Antibody Fv variants against an ArsR-type helix-turn-helix protein

The starting design is an antibody Fv modelled against an HTH arsR-type domain-containing protein from Streptosporangiaceae, where it sits across a short loop and the neighbouring helices. None of these binders has been made or assayed, so every structure and outcome is a prediction.

Target sequence: MQMGSDIELTDAARGLLKALASDTRQQILMLFAGGIELTVGQVAERMDLAQSATSTHLATLRDGGVLASRREWKTVYYRADPARIGQALADLQAGLQACCPPAGCSPGACG

Starting design: VH: QITLKESGPTLVKPTQTLTLTCTVSGFSVTDRGVHWIRQPPGKALEWLGVIRLDGFTSYNAAFMSRLTITKDNSKNQVVLTMNNMDPVDTATYYCARLGGYDEEIAYWGQGTLVTVSS VL: DIQMTQSPSSLSASVGDRVTITCKASQDIDDEVAWYQQKPGKAPKLLIYDASTRATGVPDRFSGSGYGTDFTFTISSLQPEDIATYFCQQQDDVRTTFGQGTKLEIK

HC and LC mark the binder's heavy and light chains. Numbering runs sequentially along each chain and follows no antibody scheme.

The heavy chain covers the target loop, D48 to A50. HC R32 forms a salt bridge with target D48, and the backbones of HC G33, Y101 and G100 hydrogen-bond to target D48, L49 and A50, respectively. HC R52 and S58 both reach target Q27. The light chain meets two helical patches, with LC D93, V94 and R95 at target D23 and T24, and LC D30, E32 and D92 along target S52 to H57. Each round is compared with the incumbent, the best design so far.

Round 1, HC R32Y/LC E32D, greatly reduces predicted binding. Tyrosine cannot keep the salt bridge to target D48, and the shorter aspartate may fall short of target S52 and A53. The variant has no reliable placement, so both explanations are inferences.

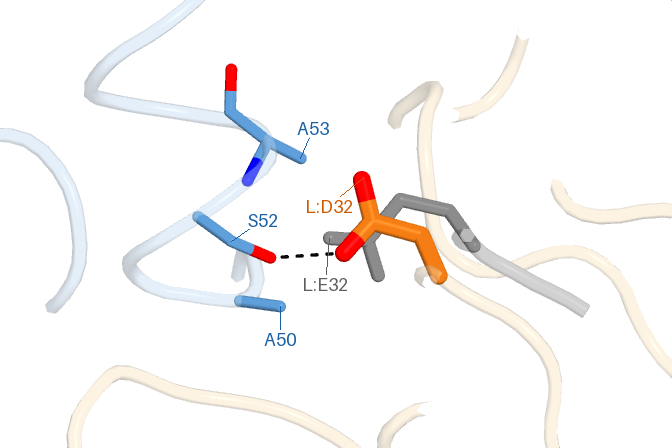
LC E32D is shown with the old side chain in gray, the new one in orange, and target A50, S52 and A53 in blue. These views use one predicted model apiece and draw its polar contacts as dashes; the text counts only contacts that most of the models share.

Round 2 tries HC R52N/LC D30T and gives a predicted loss. The arginine hydrogen-bonds to target Q27 and rests against M47, whereas asparagine only grazes target R46 and M47. Threonine gives up the bond to target T56. A new contact between HC F56 and target M30 apparently does not compensate.

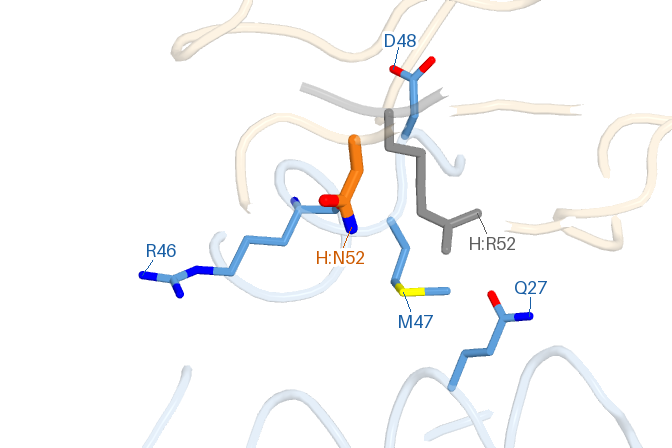
HC R52N is shown with target Q27, R46, M47 and D48.

In round 3, LC E32F/V94H has a strongly negative predicted effect. No dependable pose emerges, but phenylalanine lacks the oxygens that bond to target S52 and A53, and histidine may fit poorly where valine nestles against target T24 and L49.

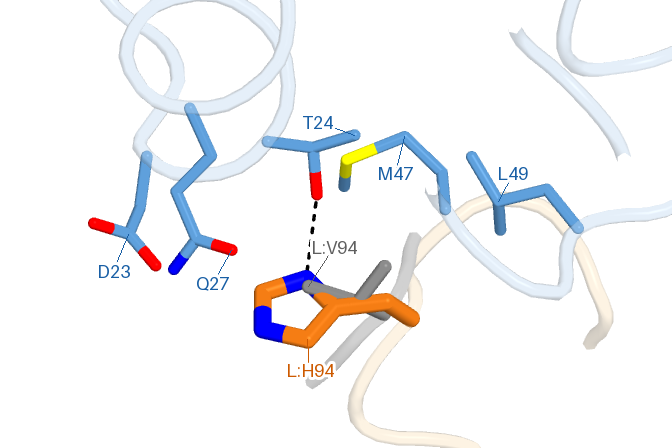
LC V94H is shown near target T24, Q27 and L49.

Round 4 pairs HC R32Y/LC R95Y, for a large predicted loss. The two arginines form salt bridges with target D48 and D23, respectively. Neutral rings cannot supply that charge, which may be why the binding mode becomes uncertain.

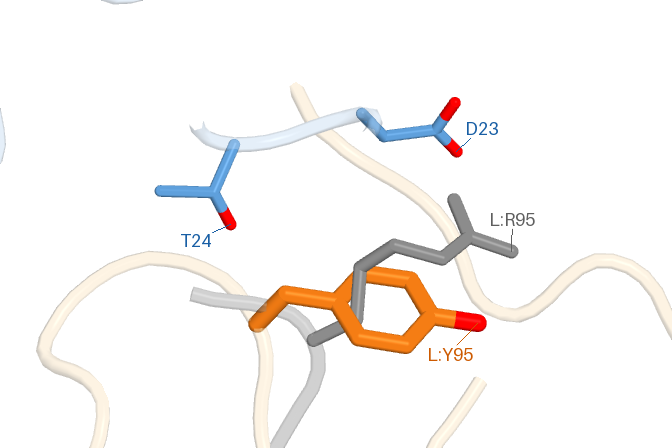
LC R95Y is overlaid on the earlier pose beside target D23 and T24.

With HC Y101W/LC V94H in round 5, predicted binding is sharply reduced. The tyrosine lies against target A44 and E45, and the valine against target T24 and L49. Both replacements are bigger, so crowding is plausible, although there is no trustworthy complex to confirm it.

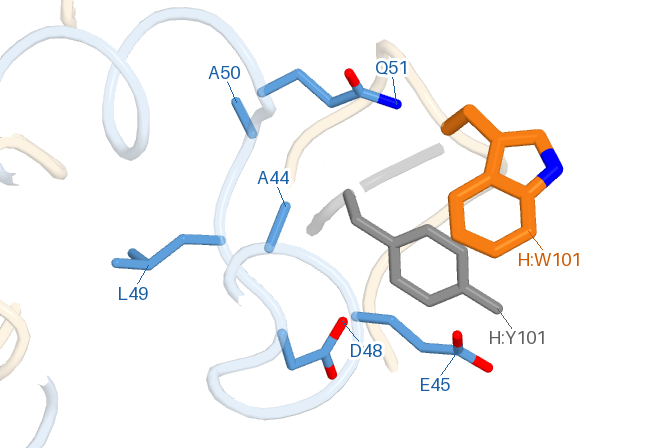
HC Y101W is overlaid on the earlier pose near target A44, E45 and L49.

Round 6, HC R52V/Y101N, brings a large predicted loss. Valine cannot make the arginine's hydrogen bond to target Q27, and asparagine offers target A44 and E45 less surface than a ring does. The new contacts cannot be assigned with confidence.

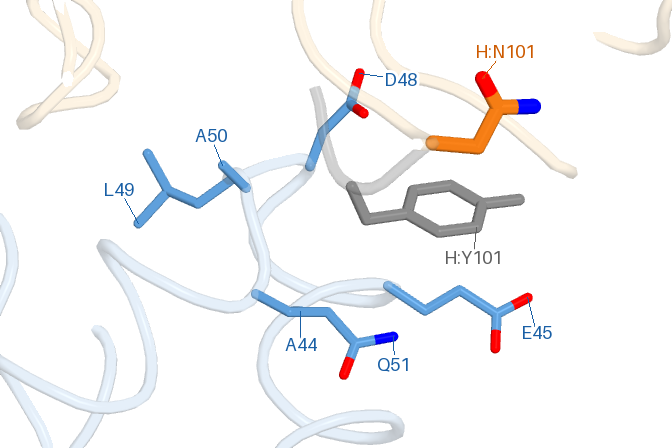
HC Y101N is superimposed on the earlier pose with target A44, E45 and L49.

Round 7 introduces LC E32Y/R95H, and the predicted effect is strongly negative. The Fv has no settled position. It probably loses its hold on both helical patches, since the carboxylate at target S52 is gone and a short, mostly neutral histidine is a poor partner for target D23.

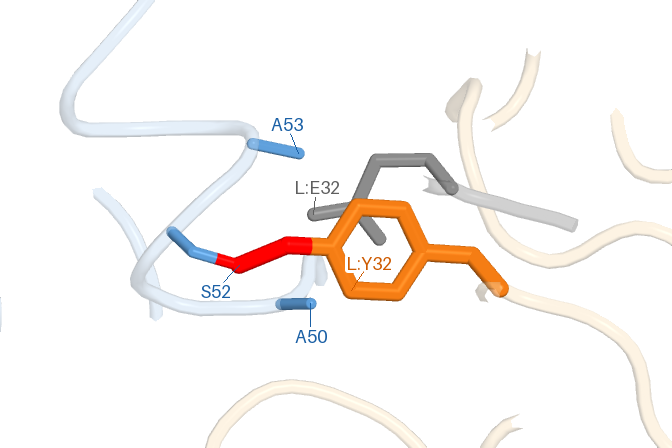
LC E32Y is shown beside target A50, S52 and A53.

HC R32H/Y101W, in round 8, leaves predicted binding much reduced. The substitutions alter the contacts at target D48 and at A44 and E45, and no clear arrangement replaces them. Tryptophan has now appeared in two losses, but never alone.

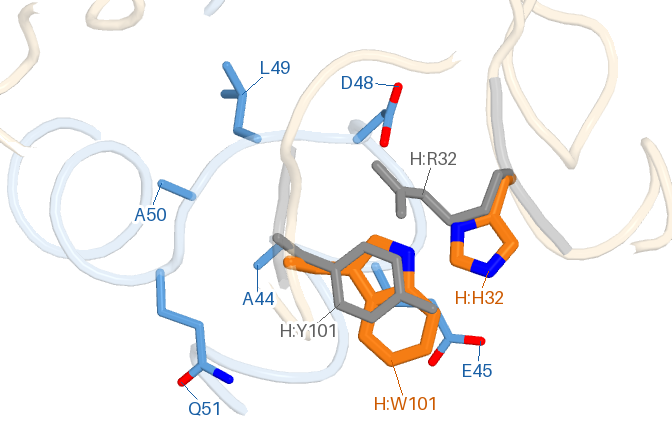
HC R32H/Y101W is shown with target A44, E45 and D48 to Q51.

Round 9 makes HC R52F/E103D, with a large predicted loss. Phenylalanine cannot hydrogen-bond to target Q27, and aspartate may not reach target A50 as glutamate does. This reading rests on the old contacts, because the new geometry is unreliable.

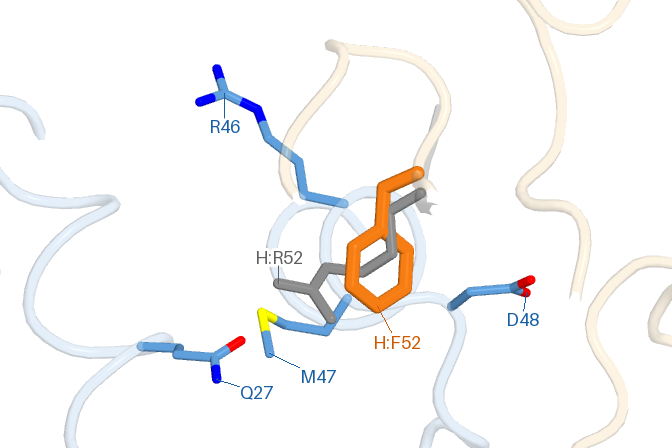
HC R52F is laid over the earlier pose near target Q27, R46 and M47.

For round 10, HC G33N/LC D30Y, the predicted effect is heavily negative. The glycine backbone bonds to target D48, so an added side chain may obstruct a close approach. Tyrosine also replaces the hydrogen-bond partner of target T56. The docking is too uncertain to show either effect.

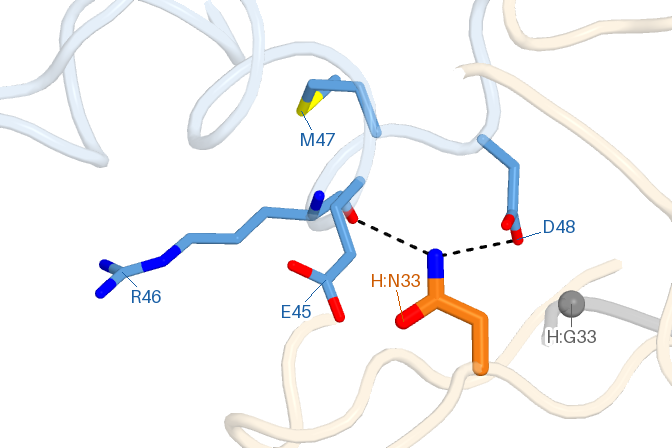
HC G33N is shown against target E45 to D48.

Round 11 combines HC Y101D/LC E32Y and greatly reduces predicted binding. Aspartate would put a negative charge near target E45 in place of a packed ring, while tyrosine removes the carboxylate serving target S52 and A53. No credible pose results.

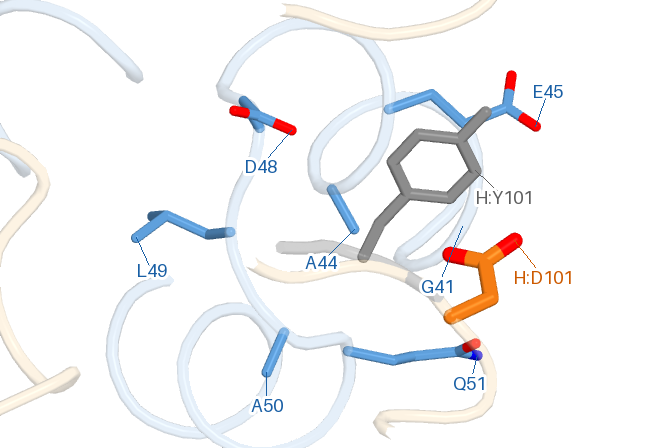
HC Y101D is shown near target G41, A44, E45 and L49.

In round 12, HC E103Q/LC R95Y produces a large predicted loss. The complex is poorly defined. Glutamine keeps roughly the shape that meets target A50, which makes the missing salt bridge to target D23 the likelier cause. The starting design remains the incumbent.

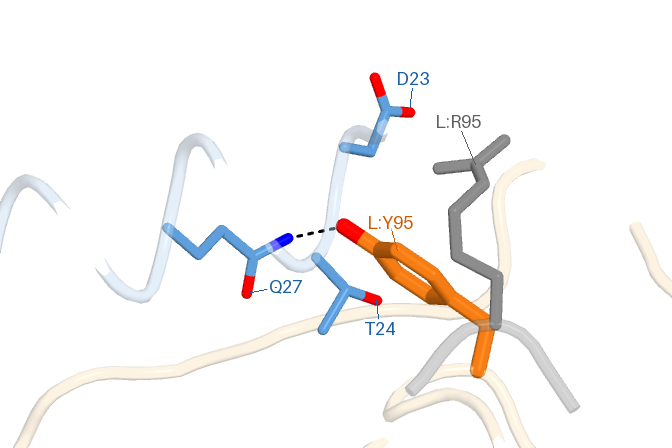
LC R95Y is shown with target D23, T24 and Q27.

Round 13 tries HC E104Y/LC D92L, and predicted binding is improved. HC E104 has no lasting contact, whereas the tyrosine rests on target A50. The leucine keeps the backbone hydrogen bond to target H57 and adds packing against target A53, T56 and H57. Both substitutions trade a carboxylate for a less polar group, which probably suits these methyl groups and the histidine ring, though their contributions cannot be separated.

Contacts also shift elsewhere. HC H35 now hydrogen-bonds to target D48, HC L98 packs against that residue, and HC R52 bonds to the backbone of target M47. The HC R32 salt bridge disappears, as do the HC G100 bond to target A50 and the HC Y101 contact with target A44. That salt bridge therefore looks dispensable in this arrangement. Both substitutions are carried forward in the new incumbent.

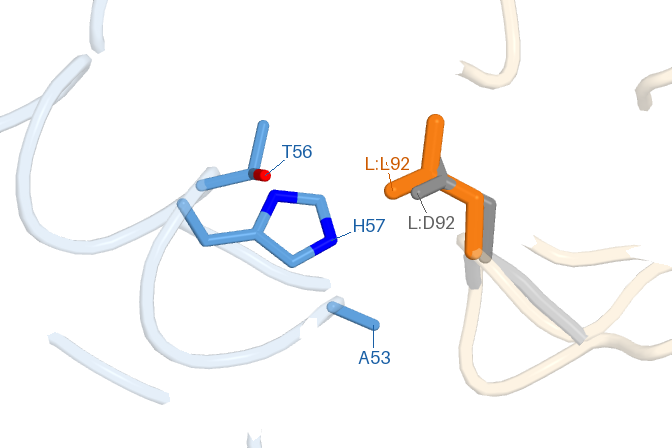
LC D92L is shown beside target A53, T56 and H57.

Round 14, LC E32W/L92N, gives a large predicted loss against this incumbent. Both original side chains touch target A53. Tryptophan is unlikely to reproduce the glutamate's hydrogen bonds, and asparagine puts a polar group where leucine packs. Where the new side chains would settle is unclear.

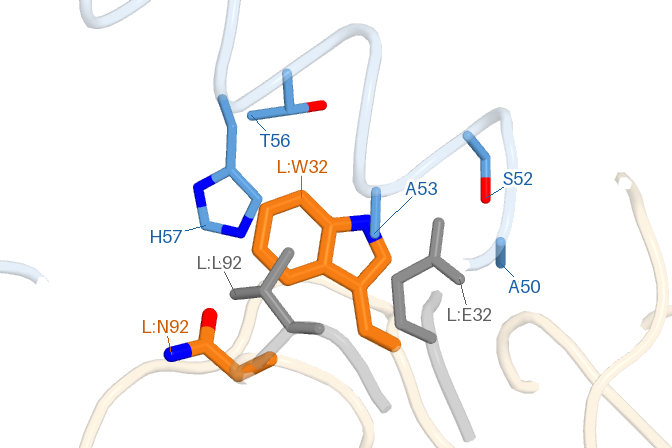
LC E32W/L92N is shown with target S52, A53, T56 and H57.

With HC L53H/LC L92T in round 15, the predicted effect is strongly negative. In the incumbent, HC L53 leans on target E45 and LC L92 spans target A53, T56 and H57. More polar replacements may cover these surfaces less well, although the variant yields no firm structure to inspect.

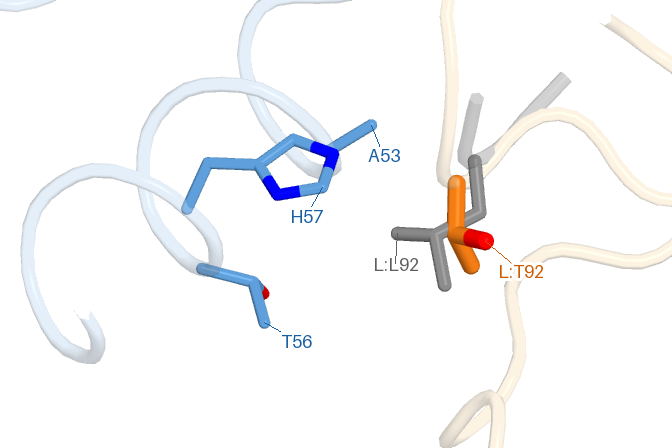
LC L92T is shown near target A53, T56 and H57.

Round 16 applies HC G33H/L53N, and predicted binding is greatly reduced. Histidine may crowd the backbone approach to target D48, as proposed for asparagine in round 10, and the leucine that meets target E45 is gone. The placement is again doubtful, and the incumbent stays.

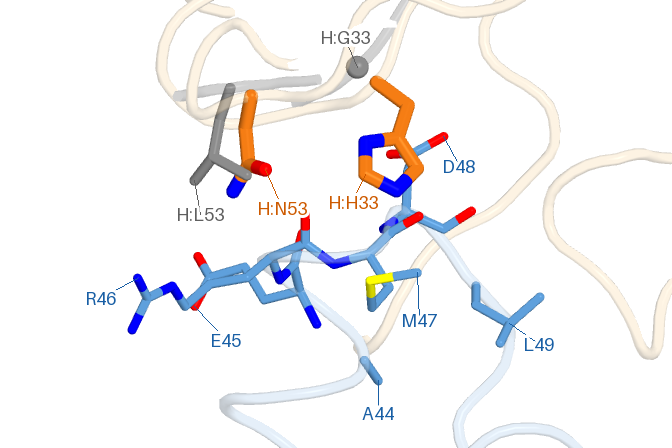
HC G33H/L53N is overlaid on the earlier pose along target A44 to L49.

Round 17, HC S58N/LC D30H, yields a predicted gain. Asparagine preserves the serine's hydrogen bond to target Q27. Histidine packs against target T56, which the aspartate only brushes in the incumbent. HC R52 also moves its hydrogen bond from the backbone of target M47 to that of R46. The added packing is a plausible cause, but neither substitution is tested alone. Both are kept.

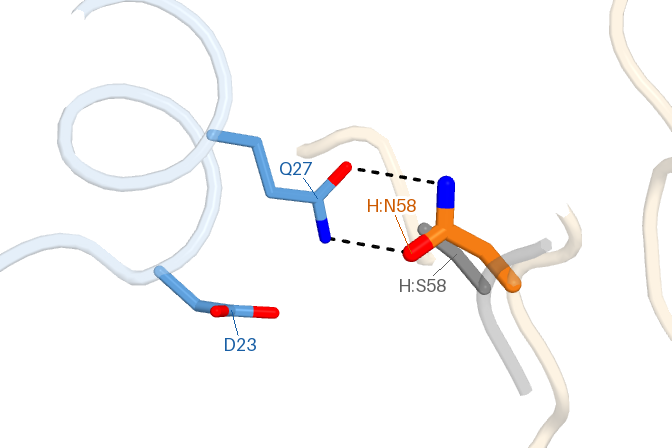
HC S58N is shown with target D23 and Q27.

The best design overall carries HC S58N/E104Y and LC D30H/D92L. Its predicted binding is greatly improved over the start, and its interface is modelled with confidence.

Final design: VH: QITLKESGPTLVKPTQTLTLTCTVSGFSVTDRGVHWIRQPPGKALEWLGVIRLDGFTNYNAAFMSRLTITKDNSKNQVVLTMNNMDPVDTATYYCARLGGYDEYIAYWGQGTLVTVSS VL: DIQMTQSPSSLSASVGDRVTITCKASQDIHDEVAWYQQKPGKAPKLLIYDASTRATGVPDRFSGSGYGTDFTFTISSLQPEDIATYFCQQQLDVRTTFGQGTKLEIK

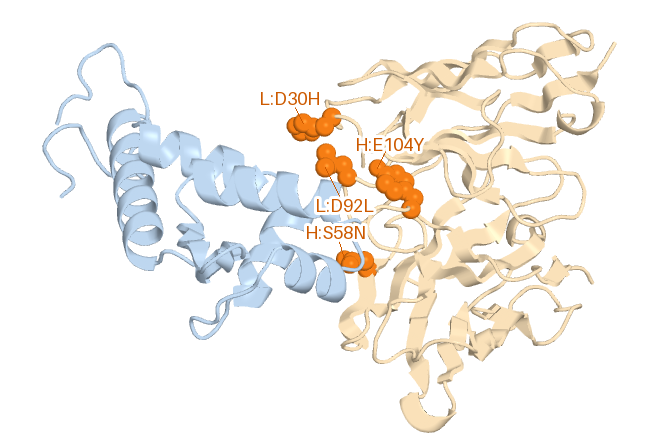
The whole final complex is shown with the target in pale blue, the binder in pale orange, and the side chains that differ from the start as orange spheres.

The predictions favor a binder that keeps its polar anchors and adds packing around them. Every round changes two residues, so the preference at any one position is an inference. At the target loop, the favored set is glycine at HC 33 and histidine at HC 35 to bond with D48, leucine at HC 98 against D48 and L49, and tyrosine at HC 104 over A50. HC Y101 and D102 hydrogen-bond to the adjoining target backbone around Q51. Target Q27 is best served by a long donor, arginine, at HC 52, supported by HC N58 and F56, while HC L53 covers target E45 and R46.

On the light chain, the predictions favor glutamate at LC 32 for target S52 and A53, with LC D50 also bonding to S52. They favor leucine at LC 92 against target A53 and H57, and histidine at LC 30 against target T56. At the other helical patch, they favor LC D93 bonding to target T24, a compact valine at LC 94, and arginine at LC 95 opposite target D23.

The changes to avoid, on these predictions, are adding a side chain at HC 33, replacing HC R52, HC Y101 or LC E32, putting polar residues at HC 53, LC 92 or LC 94, and removing the charge at LC 95. HC R32 and E103 are also safer left alone, since every variant that alters them shows a predicted loss, although the final contacts do not explain why.